# An antibody Fv against a bacterial DUF493 domain-containing protein

## The starting design and its site

The starting design is an antibody Fv that sits across strands and loops of a bacterial DUF493 domain-containing protein.

Starting design: VH: EVQLVQSGAEVKKPGESLKISCKGSGYTTKYVPIGWVRQMPGKGLEWMGDIDQAPSKTWYSEKFKVQVTISADKSISTAYLQWSSLKASDTAMYYCARLRNPVGTDYAYWGQGTLVTVSS VL: DIVMTQTPLSLSVTPGQPASISCRSSQSLVDDPGDNILHWYLQKPGQSPQLLIYEASNRFEGVPDRFSGSGSGTDFTLKISRVEAEDVGVYYCMQGYEDPQTFGQGTKVEIK

Target: MQMIFDSENNKPQIIYPCKWSYKIIGTNIQQMITAVEEIVKDLEYDLTPSNISRRGKYFSLNVNVIVPSEIVRNLIFQNLSKHSAINFVI

Modelled complex:
Amino acid sequence: MQMIFDSENNKPQIIYPCKWSYKIIGTNIQQMITAVEEIVKDLEYDLTPSNISRRGKYFSLNVNVIVPSEIVRNLIFQNLSKHSAINFVI
Amino acid sequence: EVQLVQSGAEVKKPGESLKISCKGSGYTTKYVPIGWVRQMPGKGLEWMGDIDQAPSKTWYSEKFKVQVTISADKSISTAYLQWSSLKASDTAMYYCARLRNPVGTDYAYWGQGTLVTVSS
Amino acid sequence: DIVMTQTPLSLSVTPGQPASISCRSSQSLVDDPGDNILHWYLQKPGQSPQLLIYEASNRFEGVPDRFSGSGSGTDFTLKISRVEAEDVGVYYCMQGYEDPQTFGQGTKVEIK
Repeated sequence: MQMIFDSENNKPQIIYPCKWSYKIIGTNIQQMITAVEEIVKDLEYDLTPSNISRRGKYFSLNVNVIVPSEIVRNLIFQNLSKHSAINFVI
Repeated sequence: EVQLVQSGAEVKKPGESLKISCKGSGYTTKYVPIGWVRQMPGKGLEWMGDIDQAPSKTWYSEKFKVQVTISADKSISTAYLQWSSLKASDTAMYYCARLRNPVGTDYAYWGQGTLVTVSS
Repeated sequence: DIVMTQTPLSLSVTPGQPASISCRSSQSLVDDPGDNILHWYLQKPGQSPQLLIYEASNRFEGVPDRFSGSGSGTDFTLKISRVEAEDVGVYYCMQGYEDPQTFGQGTKVEIK
């Protein structure tokens, strides 16, 4: 991920396209994988395993996506958050 | 913002029943487990148990398992802690707390506490 | 049950000076992925506990960077680089590795 500061506002700006990471949490790993494939299907992405809750109920996956814009980045977040297979997105 | 609002302080006599509540609110519609923590006057923190509503399951500390019931009403985002017969030794502050996310075990958000006083 | 032992139990600090609190568990808190399932809380006078550090070393959102956590396995440390008046209260470590989840006894930090 590459950032620059906006000189007028002195705030960091993200340069697109860039690699963006989401962490998704759910109770069924296969349904979570399917949800990601539906949501990011035309983009370059990969999935890496993350944590299992100590009671064995929740799984997490890292979802790394090459996003072309902030609009697409935010749309992916919203779609992951709404999906019935995904309990929580970080 | 995530908020947990607990029911008000209670003054009870030994043998009475009690049910206290913890109502959650925030932007997310997805549930994350809620825990209950006891703090006796002048003492430290004790984990009592958790409830997860998706699907419903409760975990208890063995110390509290027969003394209290943890429950929830998903439709109003409210968790409950209840006693069927209070004892003077139940006098304490009771906190509800929510995990930061479902895979962690850290309580990121806390209610304001409910003081329960049990005396004759 | 996992026993969590904090030292010291009480700490009196001159403002602006560092403070260090130790937490030791009776067994390793490292889970299968390799994370240390140890959390730090602060309870300010008259307030609910608040999360400071999760999983040994991660600062929770909004926690000042003068707070840091370190350690692994059974030995953990919370450090405050420059103690301020608002840092007064009781600090607890907590393990979430297995049920029942357990807290240390608490470390009372006050300004002298």

Numbering runs sequentially along each chain and follows no antibody scheme. All structures and binding changes here are computed, with none measured in the laboratory.

Heavy-chain Asn101, Pro102 and Val103 in CDR-H3 cover a patch formed by target Ile25, Tyr58 and Phe88. Nearby, a positively charged target loop forms salt bridges with the antibody: target Arg54 and Arg55 with light-chain Asp99, Arg55 also with heavy-chain Asp50, and target Lys57 with heavy-chain Asp52.

Each design is built on, and compared with, the best one so far, called the template.

## CDR-H3 and the light-chain loops

Heavy-chain p.Val103Met, in CDR-H3, is predicted to stabilize the complex. Valine rests against target Ile25, Ser53 and Tyr58. Methionine keeps these contacts and also reaches target Asn51, Ile52, Phe59 and Ser60, so its longer, flexible side chain probably fills space that valine leaves open. This design becomes the template.

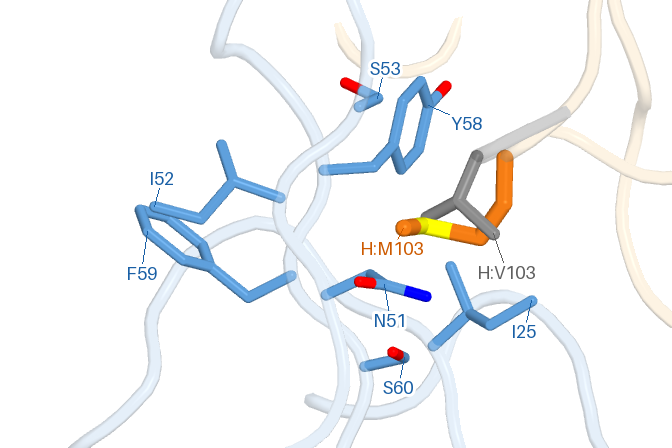
Heavy-chain p.Val103Met is shown with the old side chain in gray, the new in orange, and target Ile25, Asn51, Ile52, Ser53, Tyr58, Phe59 and Ser60 in blue. Only one of the repeated predictions is pictured each time, with dashes for its possible hydrogen bonds; a bond that most other predictions lack is treated as absent in the text.

With light-chain p.Gly96Arg, in CDR-L3, predicted affinity decreases. The glycine backbone hydrogen-bonds to target Arg54, whereas arginine loses that bond and puts a positive charge near target Arg55. Light-chain Tyr97 gains a backbone hydrogen bond to Arg54, but light-chain Asp99 loses its salt bridge there. Repulsion and added bulk plausibly disturb the charge pairing, and glycine stays.

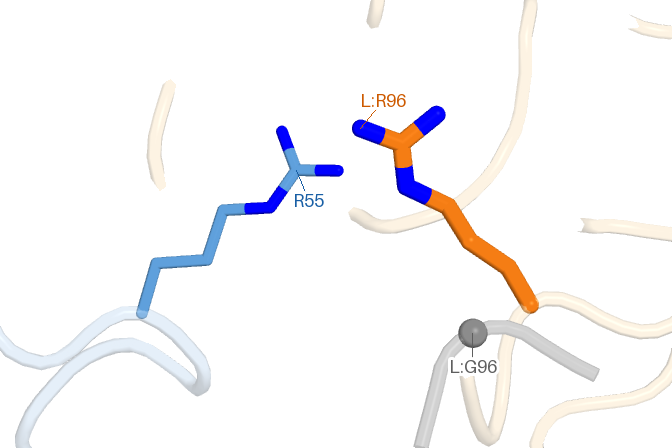
Light-chain p.Gly96Arg is shown beside target Arg55.

Light-chain p.Pro33Tyr, in CDR-L1, increases predicted affinity. Proline only grazes target Asn51. Tyrosine lies against target Asn51 and Ile52 and hydrogen-bonds to the Ile52 backbone. A broad ring with a polar tip seems to suit this edge of the site, which offers both a surface to cover and an accessible main chain. The replacement joins Met103 in the template.

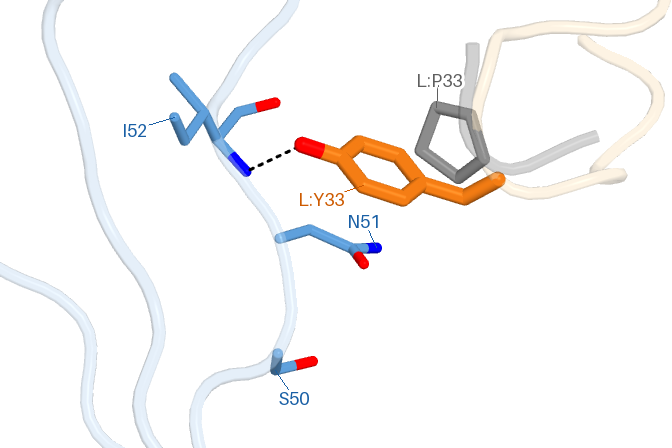
Light-chain p.Pro33Tyr is shown with target Ser50, Asn51 and Ile52.

Light-chain p.Asp99Asn, in CDR-L3, is predicted to destabilize the complex greatly. Aspartate forms salt bridges with target Arg54 and Arg55, while asparagine merely brushes Arg55. Light-chain Tyr97 gains contact with Arg54, and heavy-chain Asp52 and Ala54 lose some contact with target Lys57. Because asparagine is nearly the same size as aspartate, the missing charge is the likeliest cause. The template keeps Asp99.

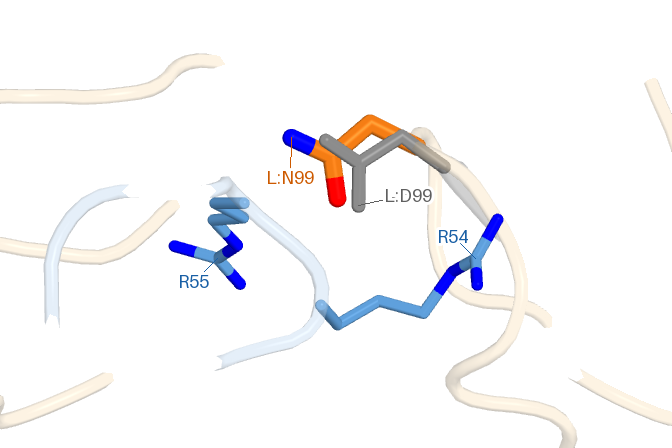
Light-chain p.Asp99Asn is shown with target Arg54 and Arg55.

## The heavy chain around target Tyr58

Predicted affinity decreases with heavy-chain p.Met103Phe. Phenylalanine touches the same target residues as methionine, including Ile25, Tyr58 and Phe59, so the contacts alone do not explain the result. A rigid ring may adapt to this surface less well than a flexible chain. Methionine remains.

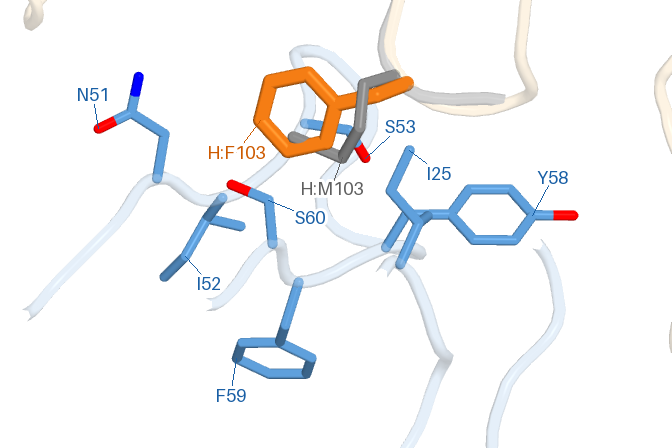
Heavy-chain p.Met103Phe is shown among target residues including Ile25, Ser53, Tyr58 and Phe59.

Heavy-chain p.Pro102Phe, also in CDR-H3, sharply decreases predicted affinity. Proline nestles against target Ile25, Tyr58 and Phe88. With phenylalanine, the antibody cannot be placed reliably on the target, so its contacts are unknown. Proline is compact and restricts the backbone, and the larger residue may crowd the patch or alter the loop's shape. Proline is retained.

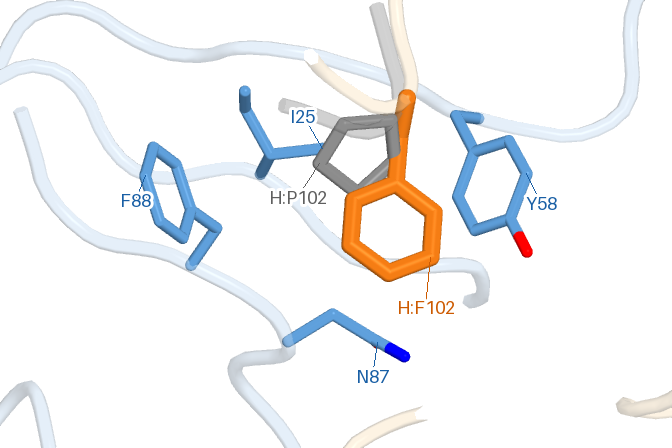
Heavy-chain p.Pro102Phe is shown with target Ile25, Tyr58, Asn87 and Phe88.

Heavy-chain p.Asp52Gln, in CDR-H2, is predicted to destabilize the complex severely. Aspartate sits against target Lys57 and Tyr58, forming a salt bridge with the lysine and a hydrogen bond with the tyrosine. The glutamine model is too uncertain to interpret. Since glutamine is both neutral and longer, either charge or fit could be responsible. Asp52 stays.

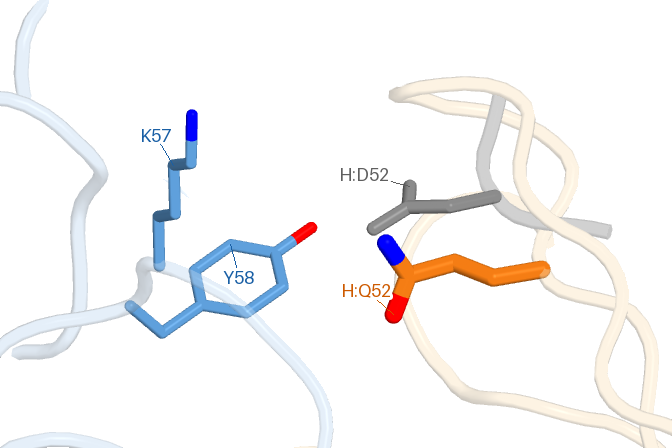
Heavy-chain p.Asp52Gln is shown beside target Lys57 and Tyr58.

## The light-chain edge

With light-chain p.Tyr33Asp, predicted affinity decreases. Aspartate gives up both the packing against target Ile52 and the hydrogen bond to its backbone, leaving only faint contact with target Asn51. Although it can accept hydrogen bonds, it is probably too short to reach as tyrosine does. The template is unchanged.

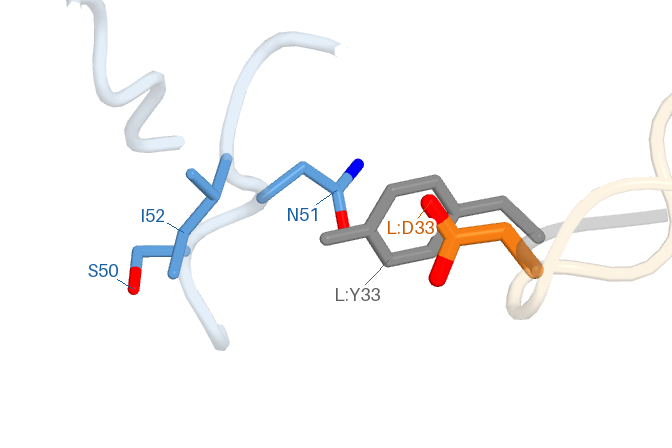
Light-chain p.Tyr33Asp is shown with target Ser50, Asn51 and Ile52.

Light-chain p.Tyr97Gln, in CDR-L3, leaves predicted affinity about the same. Both residues only skim target Arg54, which suggests that the ring contributes little here, despite lying between light-chain Gly96 and Asp99. The replacement is not carried forward.

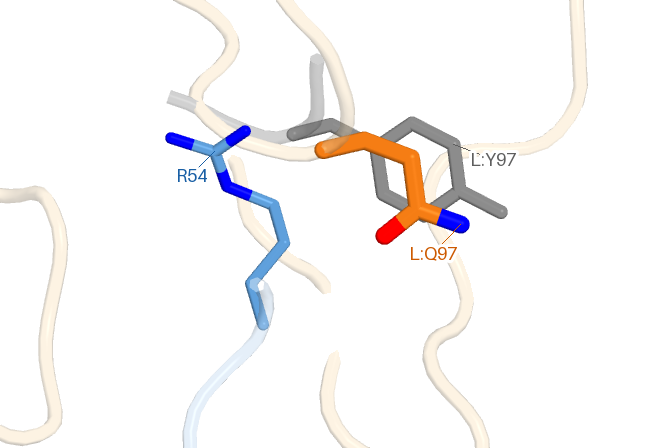
Light-chain p.Tyr97Gln is shown beside target Arg54.

Light-chain p.Tyr33Gly is predicted to destabilize the complex. Without a side chain, this position scarcely meets target Asn51 and loses its packing and hydrogen bond at target Ile52. Proline, aspartate and glycine all lack tyrosine's reach, the simplest explanation for their shared disadvantage. Tyrosine stays.

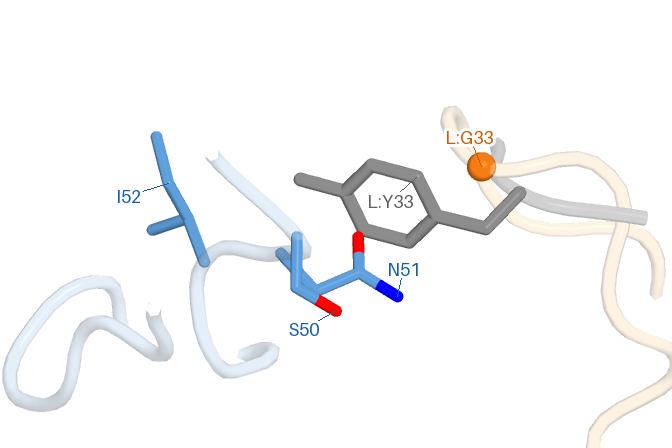
Light-chain p.Tyr33Gly is shown with target Ser50, Asn51 and Ile52.

## CDR-H1 and CDR-H2

Heavy-chain p.Thr29Ala, in CDR-H1, has essentially no effect on the predicted stability of the complex. Neither residue makes consistent contact with the target, so trimming the side chain appears to remove nothing the interface uses. The template keeps threonine.

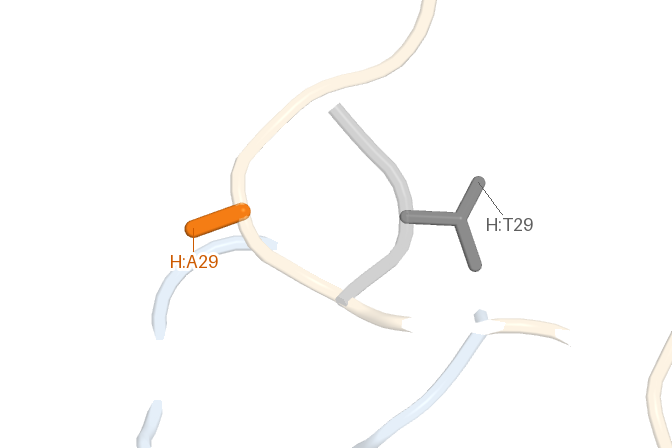
Heavy-chain p.Thr29Ala is shown with the old binder laid onto the new pose and no target residue near enough to draw.

Heavy-chain p.Asp50Trp, in CDR-H2, decreases predicted affinity. Tryptophan lies against target Arg55 but cannot supply aspartate's salt bridge, and heavy-chain Trp59 loses its contact with that arginine. At target Arg54, the light-chain Gly96 hydrogen bond and Asp99 salt bridge give way to contacts from heavy-chain Thr105 and light-chain Asp31 and Tyr97. These gains apparently do not repay the lost charge pairing, and Asp50 remains.

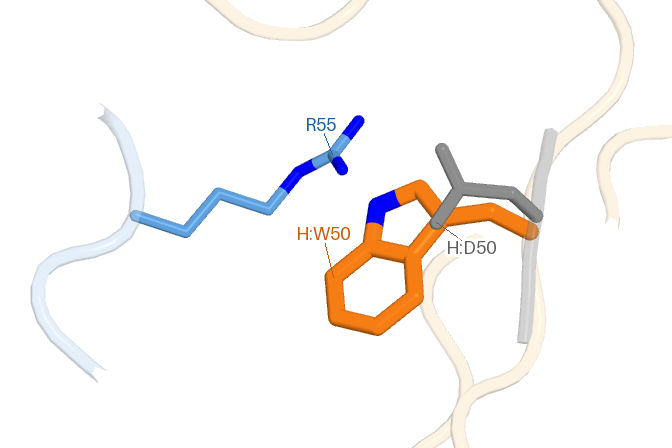
Heavy-chain p.Asp50Trp is shown beside target Arg55.

Predicted affinity is about level after heavy-chain p.Tyr31Gly, in CDR-H1. Tyrosine has no persistent target contact, while glycine makes a backbone hydrogen bond to target Tyr58. Meanwhile, target Lys57 loses its packing with heavy-chain Asp52 and its hydrogen bond to the heavy-chain Ala54 backbone. The gain and losses may cancel, and the template is unchanged.

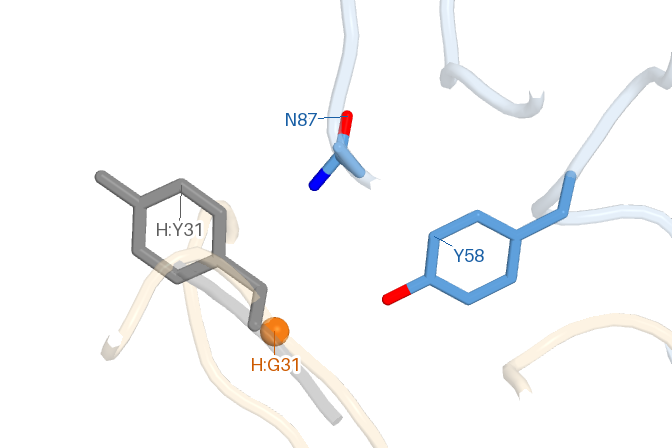
Heavy-chain p.Tyr31Gly is shown with target Tyr58 and Asn87.

Heavy-chain p.Pro55Leu, in CDR-H2, is predicted to stabilize the complex. Proline offers a backbone hydrogen bond to target Lys57, whereas leucine settles against target Lys57 and Tyr58. That lysine also loses its salt bridge and packing with heavy-chain Asp52 and its hydrogen bond to heavy-chain Ala54. Covering the aromatic ring and the lysine's hydrocarbon stem may be worth more than these polar contacts, for which water can compete. This design becomes the template.

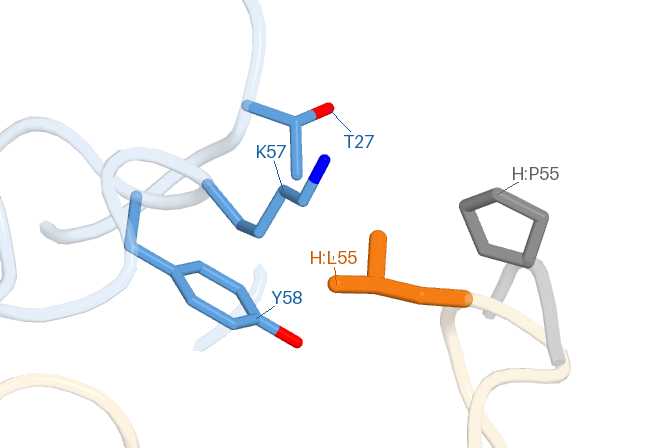
Heavy-chain p.Pro55Leu is shown with target Thr27, Lys57 and Tyr58.

## Around target Asn51 and Ile52

On the template carrying Leu55, heavy-chain p.Met103Phe decreases predicted affinity. Both side chains again meet the same target residues, including Asn51 and Ile52, so no lost contact accounts for the difference. The repeated result is consistent with a preference for methionine's shape, and methionine is kept.

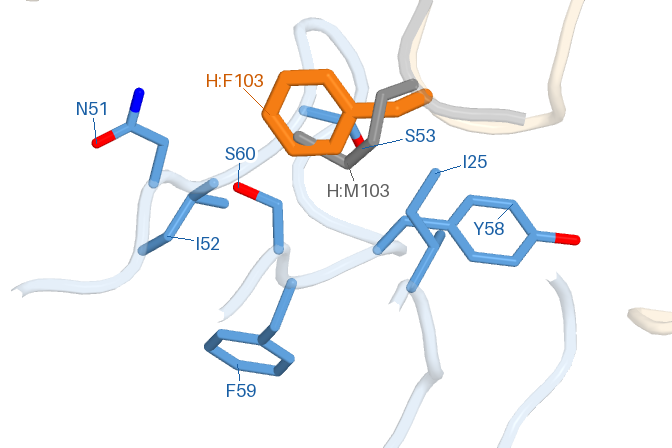
Heavy-chain p.Met103Phe is shown among target residues including Ile25, Asn51, Ile52 and Tyr58.

Light-chain p.Tyr33Asp, on the same template, is predicted to destabilize the complex. Here both residues rest against target Asn51, but only tyrosine hydrogen-bonds to the target Ile52 backbone. Contact with Asn51 alone therefore seems insufficient to match tyrosine, which stays.

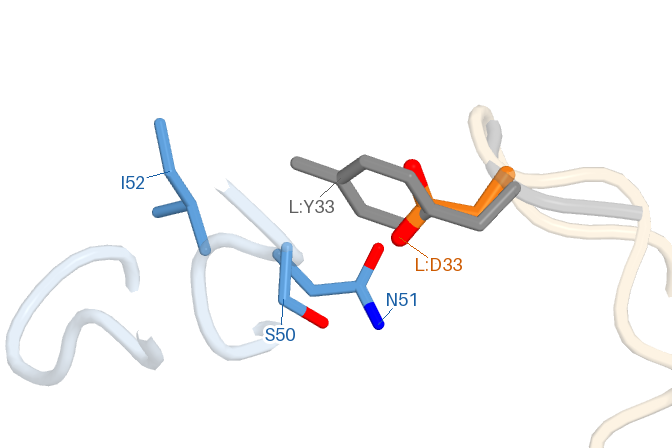
Light-chain p.Tyr33Asp is shown beside target Ser50, Asn51 and Ile52.

With light-chain p.Tyr33Gly on this template, predicted affinity decreases. Glycine has no lasting contact with the target, forfeiting both the packing against Asn51 and the bond to Ile52. This again points to the value of reach, and tyrosine is retained.

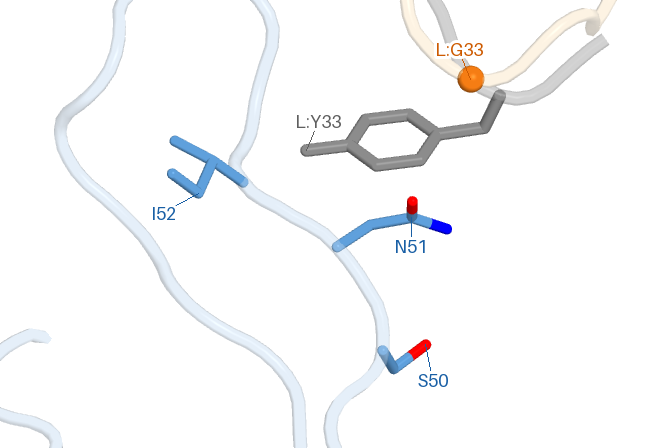
Light-chain p.Tyr33Gly is shown beside target Ser50, Asn51 and Ile52.

## The whole interface

The best design overall combines heavy-chain p.Pro55Leu + p.Val103Met with light-chain p.Pro33Tyr. Its predicted affinity is far higher than that of the starting design, and its interface is modelled with moderate confidence.

Final design: VH: EVQLVQSGAEVKKPGESLKISCKGSGYTTKYVPIGWVRQMPGKGLEWMGDIDQALSKTWYSEKFKVQVTISADKSISTAYLQWSSLKASDTAMYYCARLRNPMGTDYAYWGQGTLVTVSS VL: DIVMTQTPLSLSVTPGQPASISCRSSQSLVDDYGDNILHWYLQKPGQSPQLLIYEASNRFEGVPDRFSGSGSGTDFTLKISRVEAEDVGVYYCMQGYEDPQTFGQGTKVEIK

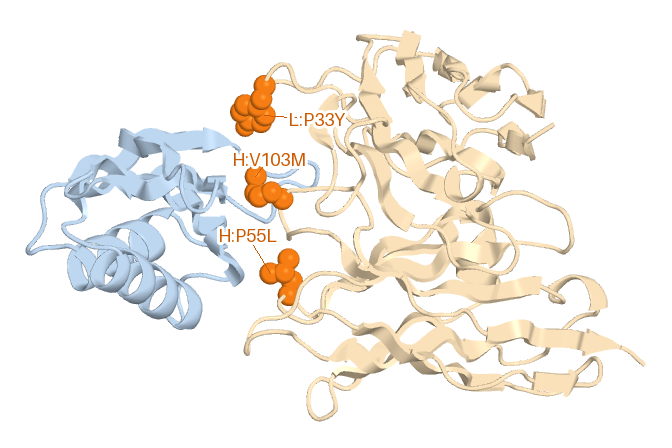
The final complex is shown with the target in pale blue, the binder in pale orange, and side chains that differ from the start as orange spheres.

For the surface around target Ile25, Tyr58 and Phe88, the predictions favor closely fitting nonpolar side chains: compact heavy-chain Pro102, flexible Met103 and, at the Tyr58 edge, Leu55. Heavy-chain Val32 and Asn101 add packing, and Lys30 hydrogen-bonds to the target backbone at Ser81, His83 and Ile86, though no replacement tests these positions.

Opposite target Arg54 and Arg55, they favor negative charge at light-chain Asp99 and heavy-chain Asp50, with glycine at light-chain position 96. They also favor heavy-chain Asp52, which keeps its hydrogen bond to target Tyr58 even without its salt bridge, and light-chain Tyr33, which reaches the target Ile52 backbone.

The predictions argue against adding positive charge or removing aspartates near the target's basic loop, placing phenylalanine at heavy-chain position 102 or 103, and shortening the side chain at light-chain position 33.